Designing a nanobody against a Eubacteriales carrier domain

How does a protein get hold of a surface that is part oily and part polar? Our site, on a carrier domain-containing protein from Eubacteriales, sets hydrophobic side chains among acidic residues and loops with exposed backbone. A binder has to cover the oily parts while finding partners for any polar groups it buries. Every structure and every effect on binding that we discuss is computed, not measured.

Here is the target: MEERVKEIIAEAFEELNAQMDADDQILFDEDLNLIGSKGILDSLSFVTLIAIIEDLISEHLDKSIIIVNDKAFSQDRSPFHSVSSLTHYITDLLMEEG

And here is the starting nanobody: QVQLVETGGGLVQTGGSLRLSCKASGRTSSIFIVGWFRQAPGKERDFVAKISVVFGITTYADSVKGRFTISRDNASNMVYLLMNNLKPEDTAVYYCAAELDLNFRQTGEEYYDYWGQGTQVTVSS

Structure prediction before any mutation:
């Protein structure tokens, strides 16, 4: 599951980049910081990325999840600070959905 | 860079009300959370309240629940703290602070990246 989630996130960055100007292109990296002091996304880009990921999960995995939810709120540290933390968090959500 | 400026502090009687304002400027699109902290003389800076400016989720310290209300106006990059039923114990310098991440559960000051200079609130007996 985790490898499928990594592939979906990489695809989501391709779609996000297609909506962005040439000067604002994001080079995908599994260690990329997303939000926070070292993060590369502003609030609009973050919400856009999350929406794309949710759509791709529905398309590729036939599952409907909401990523920013009460479980995210209960984490000791934000699950959104990096590609790595986001991948792990989404994998956990999908395993819980069954 | 982000700059935060607090306004609305002052002197008020016990039981009174006051509304603090925090105006954000600069790269405000990178802000996910705005919080209020306060520091009474000789004490550590304590968490008061926070709001996710993106999602509208709020958290309050137990000592202010039911009396204080945090709110936002994203069009003006303003966050407000409405303080009702003020007590002498609420006397402090109030700081607004901005977090660039979504640490919803955490209320420690170490999670906030930018800070205002503070505004004095004094509640007289």
């Amino acid at each position: 599951m985790e490898e499928r989630v990594k592939e979906i996130i990489a695809e989501a960055f391709e779609e996000l980049n297609a909506q962005m100007d040439a000067d604002d292109q994001i080079l995908f990296d599994e260690d990329l910081n997303l939000i926070g002091s070292k993060g590369i996304l502003d609030s609009l880009s973050f919400v856009t990325l999350i929406a794309i990921i949710e759509d791709l999960i529905s398309e590729h995995l036939d599952k409907s999840i909401i990523i920013v939810n009460d479980k995210a709120f209960s984490q000791d540290r934000s699950p959104f600070h990096s590609v790595s933390s986001l991948t792990h968090y989404i994998t956990d959500l999908l395993m819980e959905e069954g | 860079q982000v700059q935060l400026v607090e306004t609305g502090g002052g002197l008020v009687q016990t039981g009174g009300s006051l509304r603090l304002s925090c105006k954000a400027s600069g790269r405000t699109s990178s802000i996910f959370i705005v919080g209020w902290f306060r520091q009474a003389p000789g004490k550590e800076r304590d968490f008061v309240a926070k709001i996710s400016v993106v999602f509208g989720i709020t958290t309050y310290a137990d000592s202010v629940k039911g009396r204080f209300t945090i709110s936002r106006d994203n069009a003006s990059n303003m966050v407000y703290l409405l303080m009702n039923n003020l007590k002498p114990e609420d006397t402090a310098v109030y700081y607004c602070a901005a977090e660039l991440d979504l640490n919803f559960r955490q209320t420690g000051e170490e999670y906030y990246d930018y800070w205002g200079q503070g505004t004095q609130v004094t509640v007289s007996s």

We number sequentially along each chain, without an antibody numbering scheme. Mutations are always in the binder, in its three binding loops, CDR1, CDR2 and CDR3. Each trial starts from the best design so far and is compared with it.

1. We begin with S29→I and L102→N. In CDR1, S29 lies against target D42 and hydrogen-bonds through its backbone to target S43. In CDR3, L102 rests on target I35, F46 and F80. The pair likely disfavors complex formation, by a wide margin. No reliable bound structure emerges. A polar amide plausibly suits that oily patch poorly, but either mutation could be responsible.

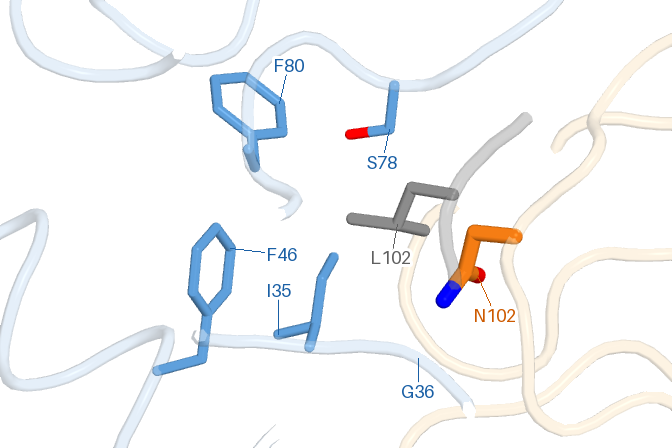
L102→N near target I35, F46 and F80, with the old side chain gray, the new one orange and target residues blue. Throughout, dashed lines are the polar contacts of just the one model drawn; only those that persist from model to model count as bonds in the text.

2. Next come F55→E and D101→I. F55, in CDR2, contacts target F46 and V68, while D101, in CDR3, touches target I35 and G36 and hydrogen-bonds to S78. We examine binding for this variant, and the prediction is a large loss. Again the model cannot place the binder with confidence. Putting charge on a hydrophobic surface and removing a hydrogen-bonding side chain could each be costly.

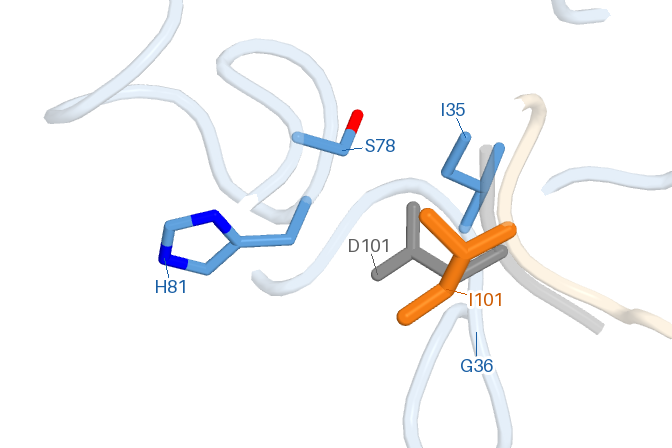
D101→I beside target I35, G36, S78 and H81.

3. Now take V54→I and L100→T. V54 only grazes target S43 and V47, and L100 sits against target G36, sharing a backbone hydrogen bond with it. Introducing these mutations is expected to lower binding. I54 packs more fully and T100 keeps the G36 contacts, but binder R105 loses its salt bridge to target D76. The local contacts do not explain the decline.

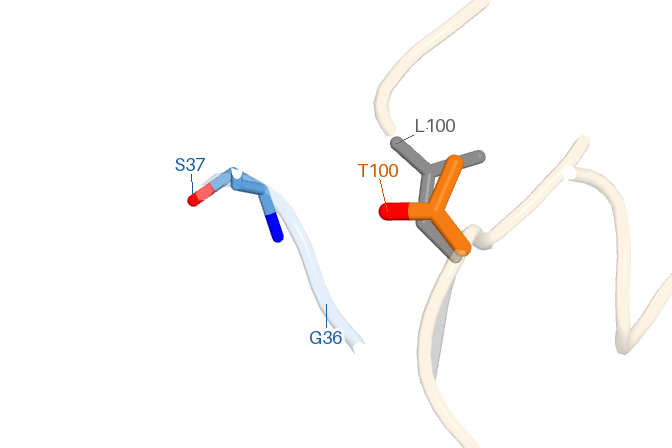
L100→T next to target G36 and S37.

4. This trial combines D101→T with L102→G. Between them, the old residues touch target I35, G36, F46 and F80 and hydrogen-bond to S78. The predicted binding verdict: greatly worsened. There is no trustworthy complex to inspect. Glycine presumably leaves the hydrophobic patch uncovered, and threonine may not replace the aspartate's hydrogen bond.

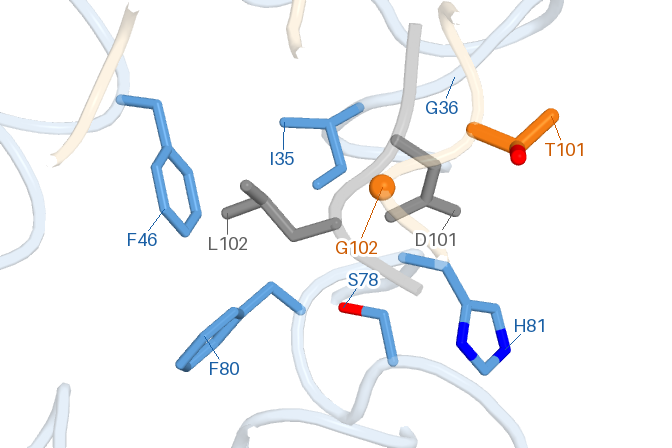
D101→T and L102→G with target I35, G36, F46, S78, F80 and H81.

5. We alter the binder by F32→T and F104→M. F32, in CDR1, nestles against target I35, S43 and F46, and F104, in CDR3, meets target F73. The modelled grip is loosened considerably. The binder finds no convincing position. Losing either flat ring might do this, and the trial cannot separate them.

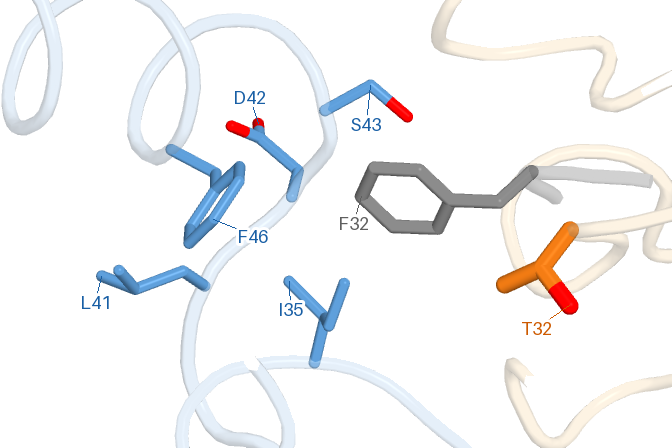
F32→T among target I35, L41, D42, S43 and F46.

6. Consider I57→E, at a CDR2 residue that leans on target F73. This mutation likely favors complex formation, and it becomes the best design so far. E57 lands near target D70, where like charges should repel, so its own contacts do not explain the gain. Around it, binder R105 switches its salt bridge from target D76 to D70 and gains a backbone hydrogen bond with F73. Binder F55 trades target F46 for V47, and binder Q106 loses its bond to the D76 backbone. The benefit may come from this resettling.

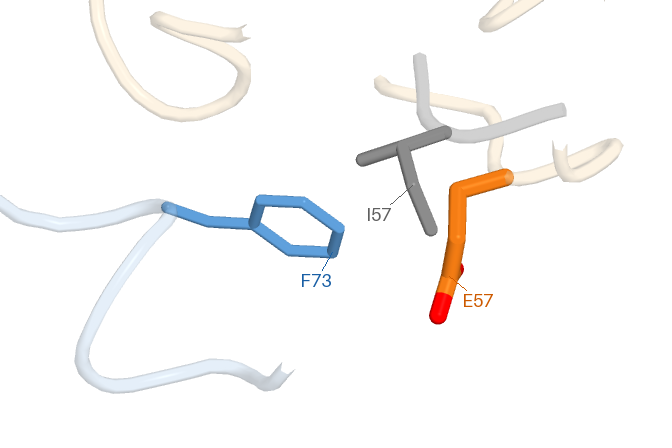
I57→E beside target F73.

7. Next is Q106→A, in CDR3, where the glutamine now hydrogen-bonds to the backbone of target Q75. When we examine binding, the computed result is rough parity, and we do not keep the mutation. A106 makes no lasting contact. The glutamine's bond seems worth little, perhaps because water can substitute for it.

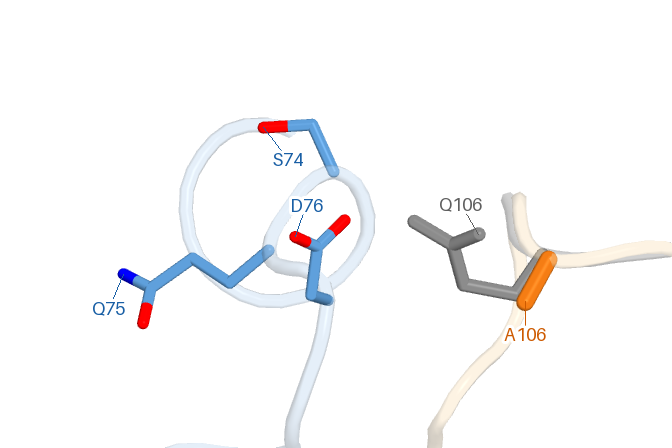
Q106→A near target S74, Q75 and D76.

8. Now we pair R105→G with Q106→A. R105 has its salt bridge to target D70, contacts F73 and S74, and bonds to the F73 backbone, while Q106 bonds to the Q75 backbone. Introducing both is predicted to raise binding, and we carry both forward. G105 makes backbone hydrogen bonds with target F73 and Q75, and A106 touches D76. Binder F55 picks up target F46 and F73, and binder D101 bonds to H81. In exchange, binder L102 leaves I35 and F46, and binder Y111 loses a bond to the D76 backbone. Since Q106→A alone changes little, glycine probably drives the gain, perhaps by letting the backbones fit together.

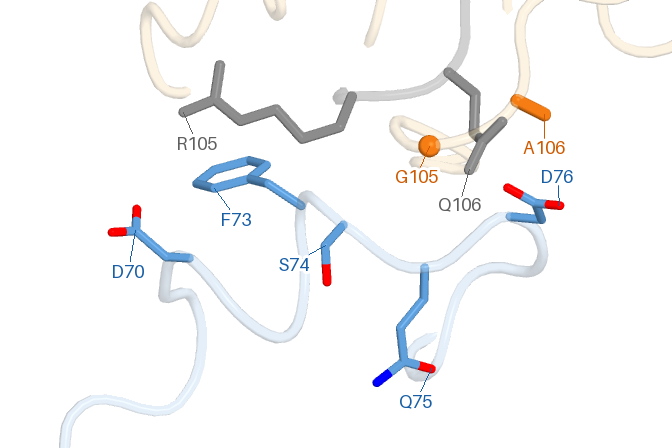
R105→G and Q106→A along target D70, F73, S74, Q75 and D76.

9. We turn to F32→G, removing the ring that contacts target I35, S43 and F46. The computed binding verdict: sharply worsened. No dependable complex forms in the model. With only one mutation, we can assign the loss to this position. The ring probably anchors CDR1, and glycine both empties that space and makes the loop more flexible.

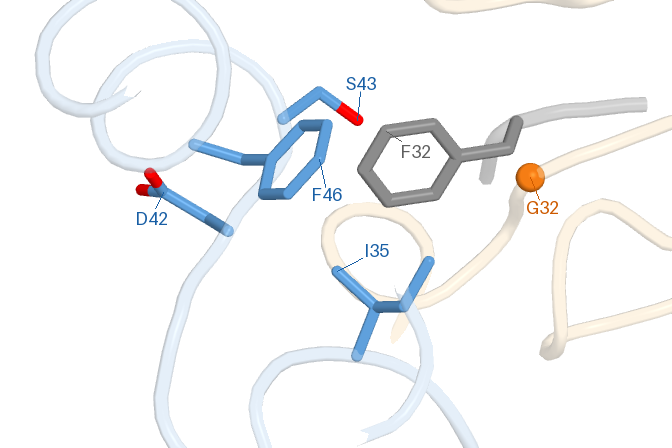
F32→G facing target I35, D42, S43 and F46.

10. Here the binder is altered by S30→Y and L102→F. S30, in CDR1, has no steady partner, and L102 now touches target F73 and F80. The predicted grip is tightened greatly, giving a new best design so far. Y30 reaches target L41 and D42. F102 keeps both aromatic partners and adds a hydrogen bond from its backbone to target S78. Both rings plausibly bury more surface, though we cannot divide the credit.

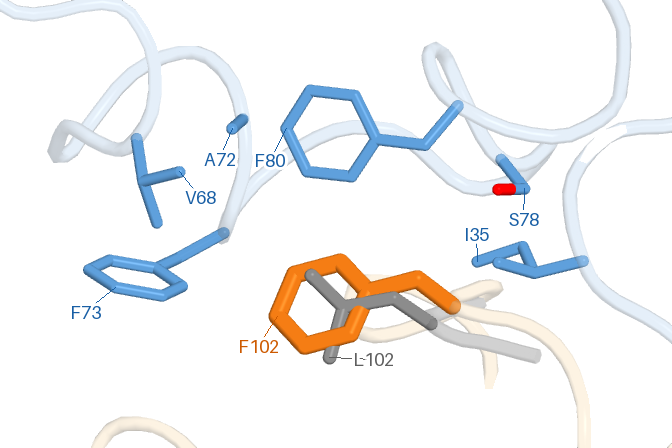
L102→F surrounded by target I35, V68, A72, F73, S78 and F80.

11. Next we try Y30→A and L100→V. Y30 covers target L41 and D42, and L100 still packs and hydrogen-bonds against target G36. Together they likely disfavor complex formation, and strongly. A30 loses steady contact, whereas V100 keeps the G36 interactions. That points toward the missing tyrosine, although valine, which branches close to the backbone like the threonine in trial 3, may share the blame.

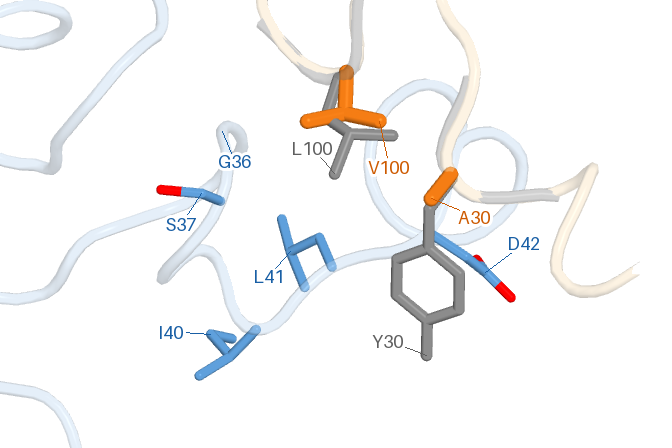
L100→V and Y30→A with target G36, S37, I40, L41 and D42.

12. Take D101→A with A106→S. D101 touches target I35 and G36 and hydrogen-bonds to S78 and H81, while A106 rests on target D76. Examining binding, we find a large predicted loss. S106 still meets D76, but A101 forms neither hydrogen bond and scarcely reaches I35 and G36. Binder N103 also stops packing against target S78. The missing carboxylate is the likelier cause.

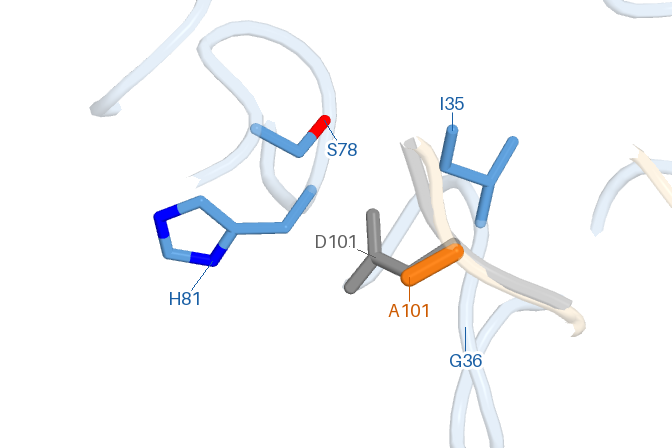
D101→A near target I35, G36, S78 and H81.

13. Now come Y30→K and F104→Y, replacing the ring on target L41 and D42 and the ring on target F73. Introducing them is expected to lower binding. K30 touches D42 and hydrogen-bonds to the backbone of target G39, but gives up L41. Y104 stays on F73. Lysine may be a poor substitute for a broad ring, or the added hydroxyl at 104 may carry a cost.

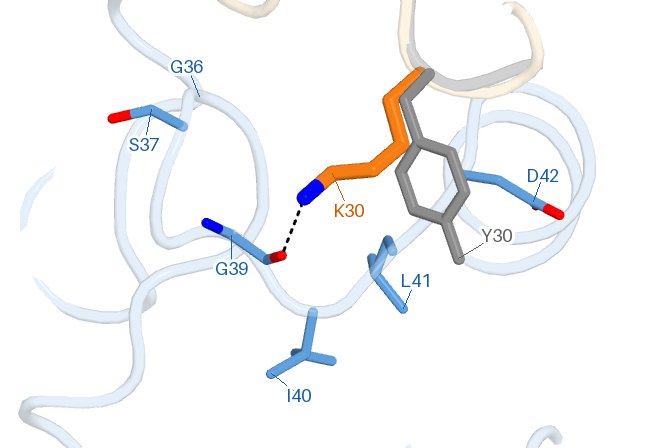
Y30→K beside target G39, L41 and D42.

14. We combine F32→K with G105→A. F32 sits on target I35, S43 and F46, and G105 bonds to the backbones of target F73 and Q75. The modelled binding verdict: much worsened. K32 retains I35 and S43 but loses F46. A105 touches S74 and Q75, yet drops the F73 bond, and binder F55 also leaves F73. Binder F102 gains I35 and F46, apparently without compensating. Both a charge by the hydrophobic patch and a methyl between close backbones are plausible culprits.

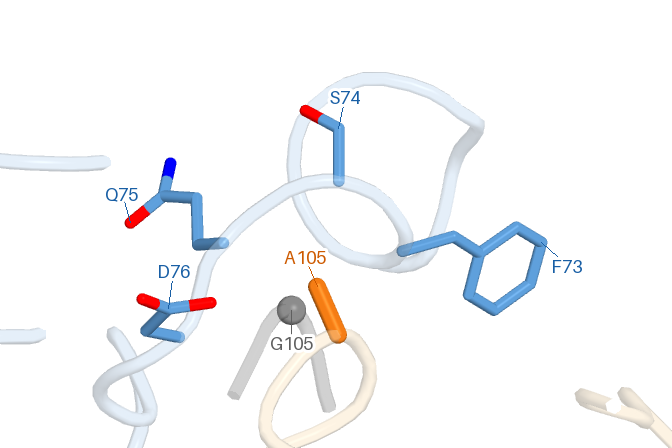
G105→A along target F73, S74, Q75 and D76.

15. The binder is now altered by S29→H and F102→Q. S29 hydrogen-bonds through its backbone to target S43, while F102 contacts target F73 and F80 and bonds to S78. The computed grip is loosened markedly. H29 preserves the S43 bonds and also touches D42, but Q102 keeps only F80. As in trial 1, an amide in this hydrophobic spot is the natural suspect, though both trials also change position 29.

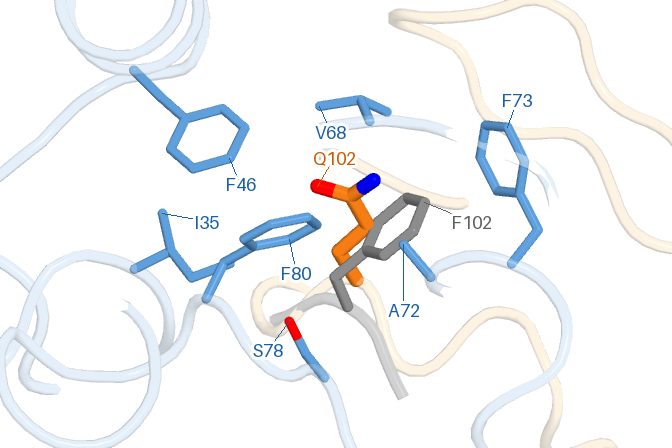
F102→Q among target I35, F46, V68, A72, F73, S78 and F80.

16. Consider F104→M and A106→Q, where the old residues touch target F73 and D76 respectively. The pair likely disfavors complex formation, by a large amount. M104 still reaches F73, and Q106 bonds to the backbone of target Q75. However, binder F55 loses F73, binder D101 loses H81, and binder N103 no longer packs against S78. Glutamine and alanine are nearly equivalent in trial 7, albeit beside R105, so suspicion falls on methionine, which may brace the interface less well than a rigid ring.

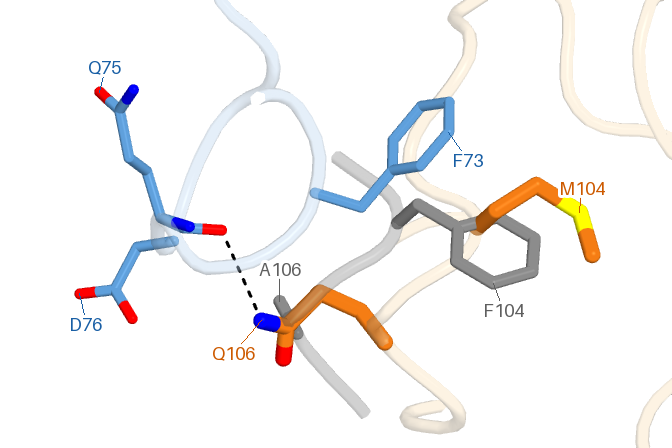
A106→Q and F104→M near target F73, Q75 and D76.

The best design overall is that of trial 10, carrying S30→Y, I57→E, L102→F, R105→G and Q106→A. It has a confidently modelled interface and is predicted to bind far better than the start.

Its sequence is: QVQLVETGGGLVQTGGSLRLSCKASGRTSYIFIVGWFRQAPGKERDFVAKISVVFGETTYADSVKGRFTISRDNASNMVYLLMNNLKPEDTAVYYCAAELDFNFGATGEEYYDYWGQGTQVTVSS

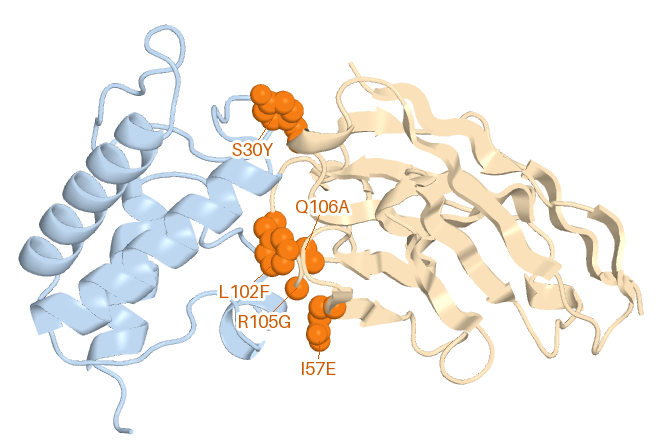
The final complex, with the target pale blue, the binder pale orange and side chains that differ from the start as orange spheres.

So what does this target want? The predictions favor aromatic rings over its hydrophobic surface: binder F32 on target I35 and F46, F55 on F46, V47, V68 and F73, F102 on F73 and F80, F104 on F73, and Y30 on L41 and D42. Only F32 is tested alone, so the other assignments rest on paired mutations.

Around those rings, the predictions favor binder D101 bonding to target S78 and H81, and backbone hydrogen bonds from binder S29, L100 and G105 to target S43, G36, and F73 and Q75, respectively. Glycine is preferred at 105, even at the price of a salt bridge. Glutamate beats isoleucine at 57 for reasons that remain unclear, and position 106 appears to contribute little. The predictions argue against replacing the rings with small, charged or flexible side chains, removing the carboxylate at 101 and, more tentatively, placing valine or threonine at 100.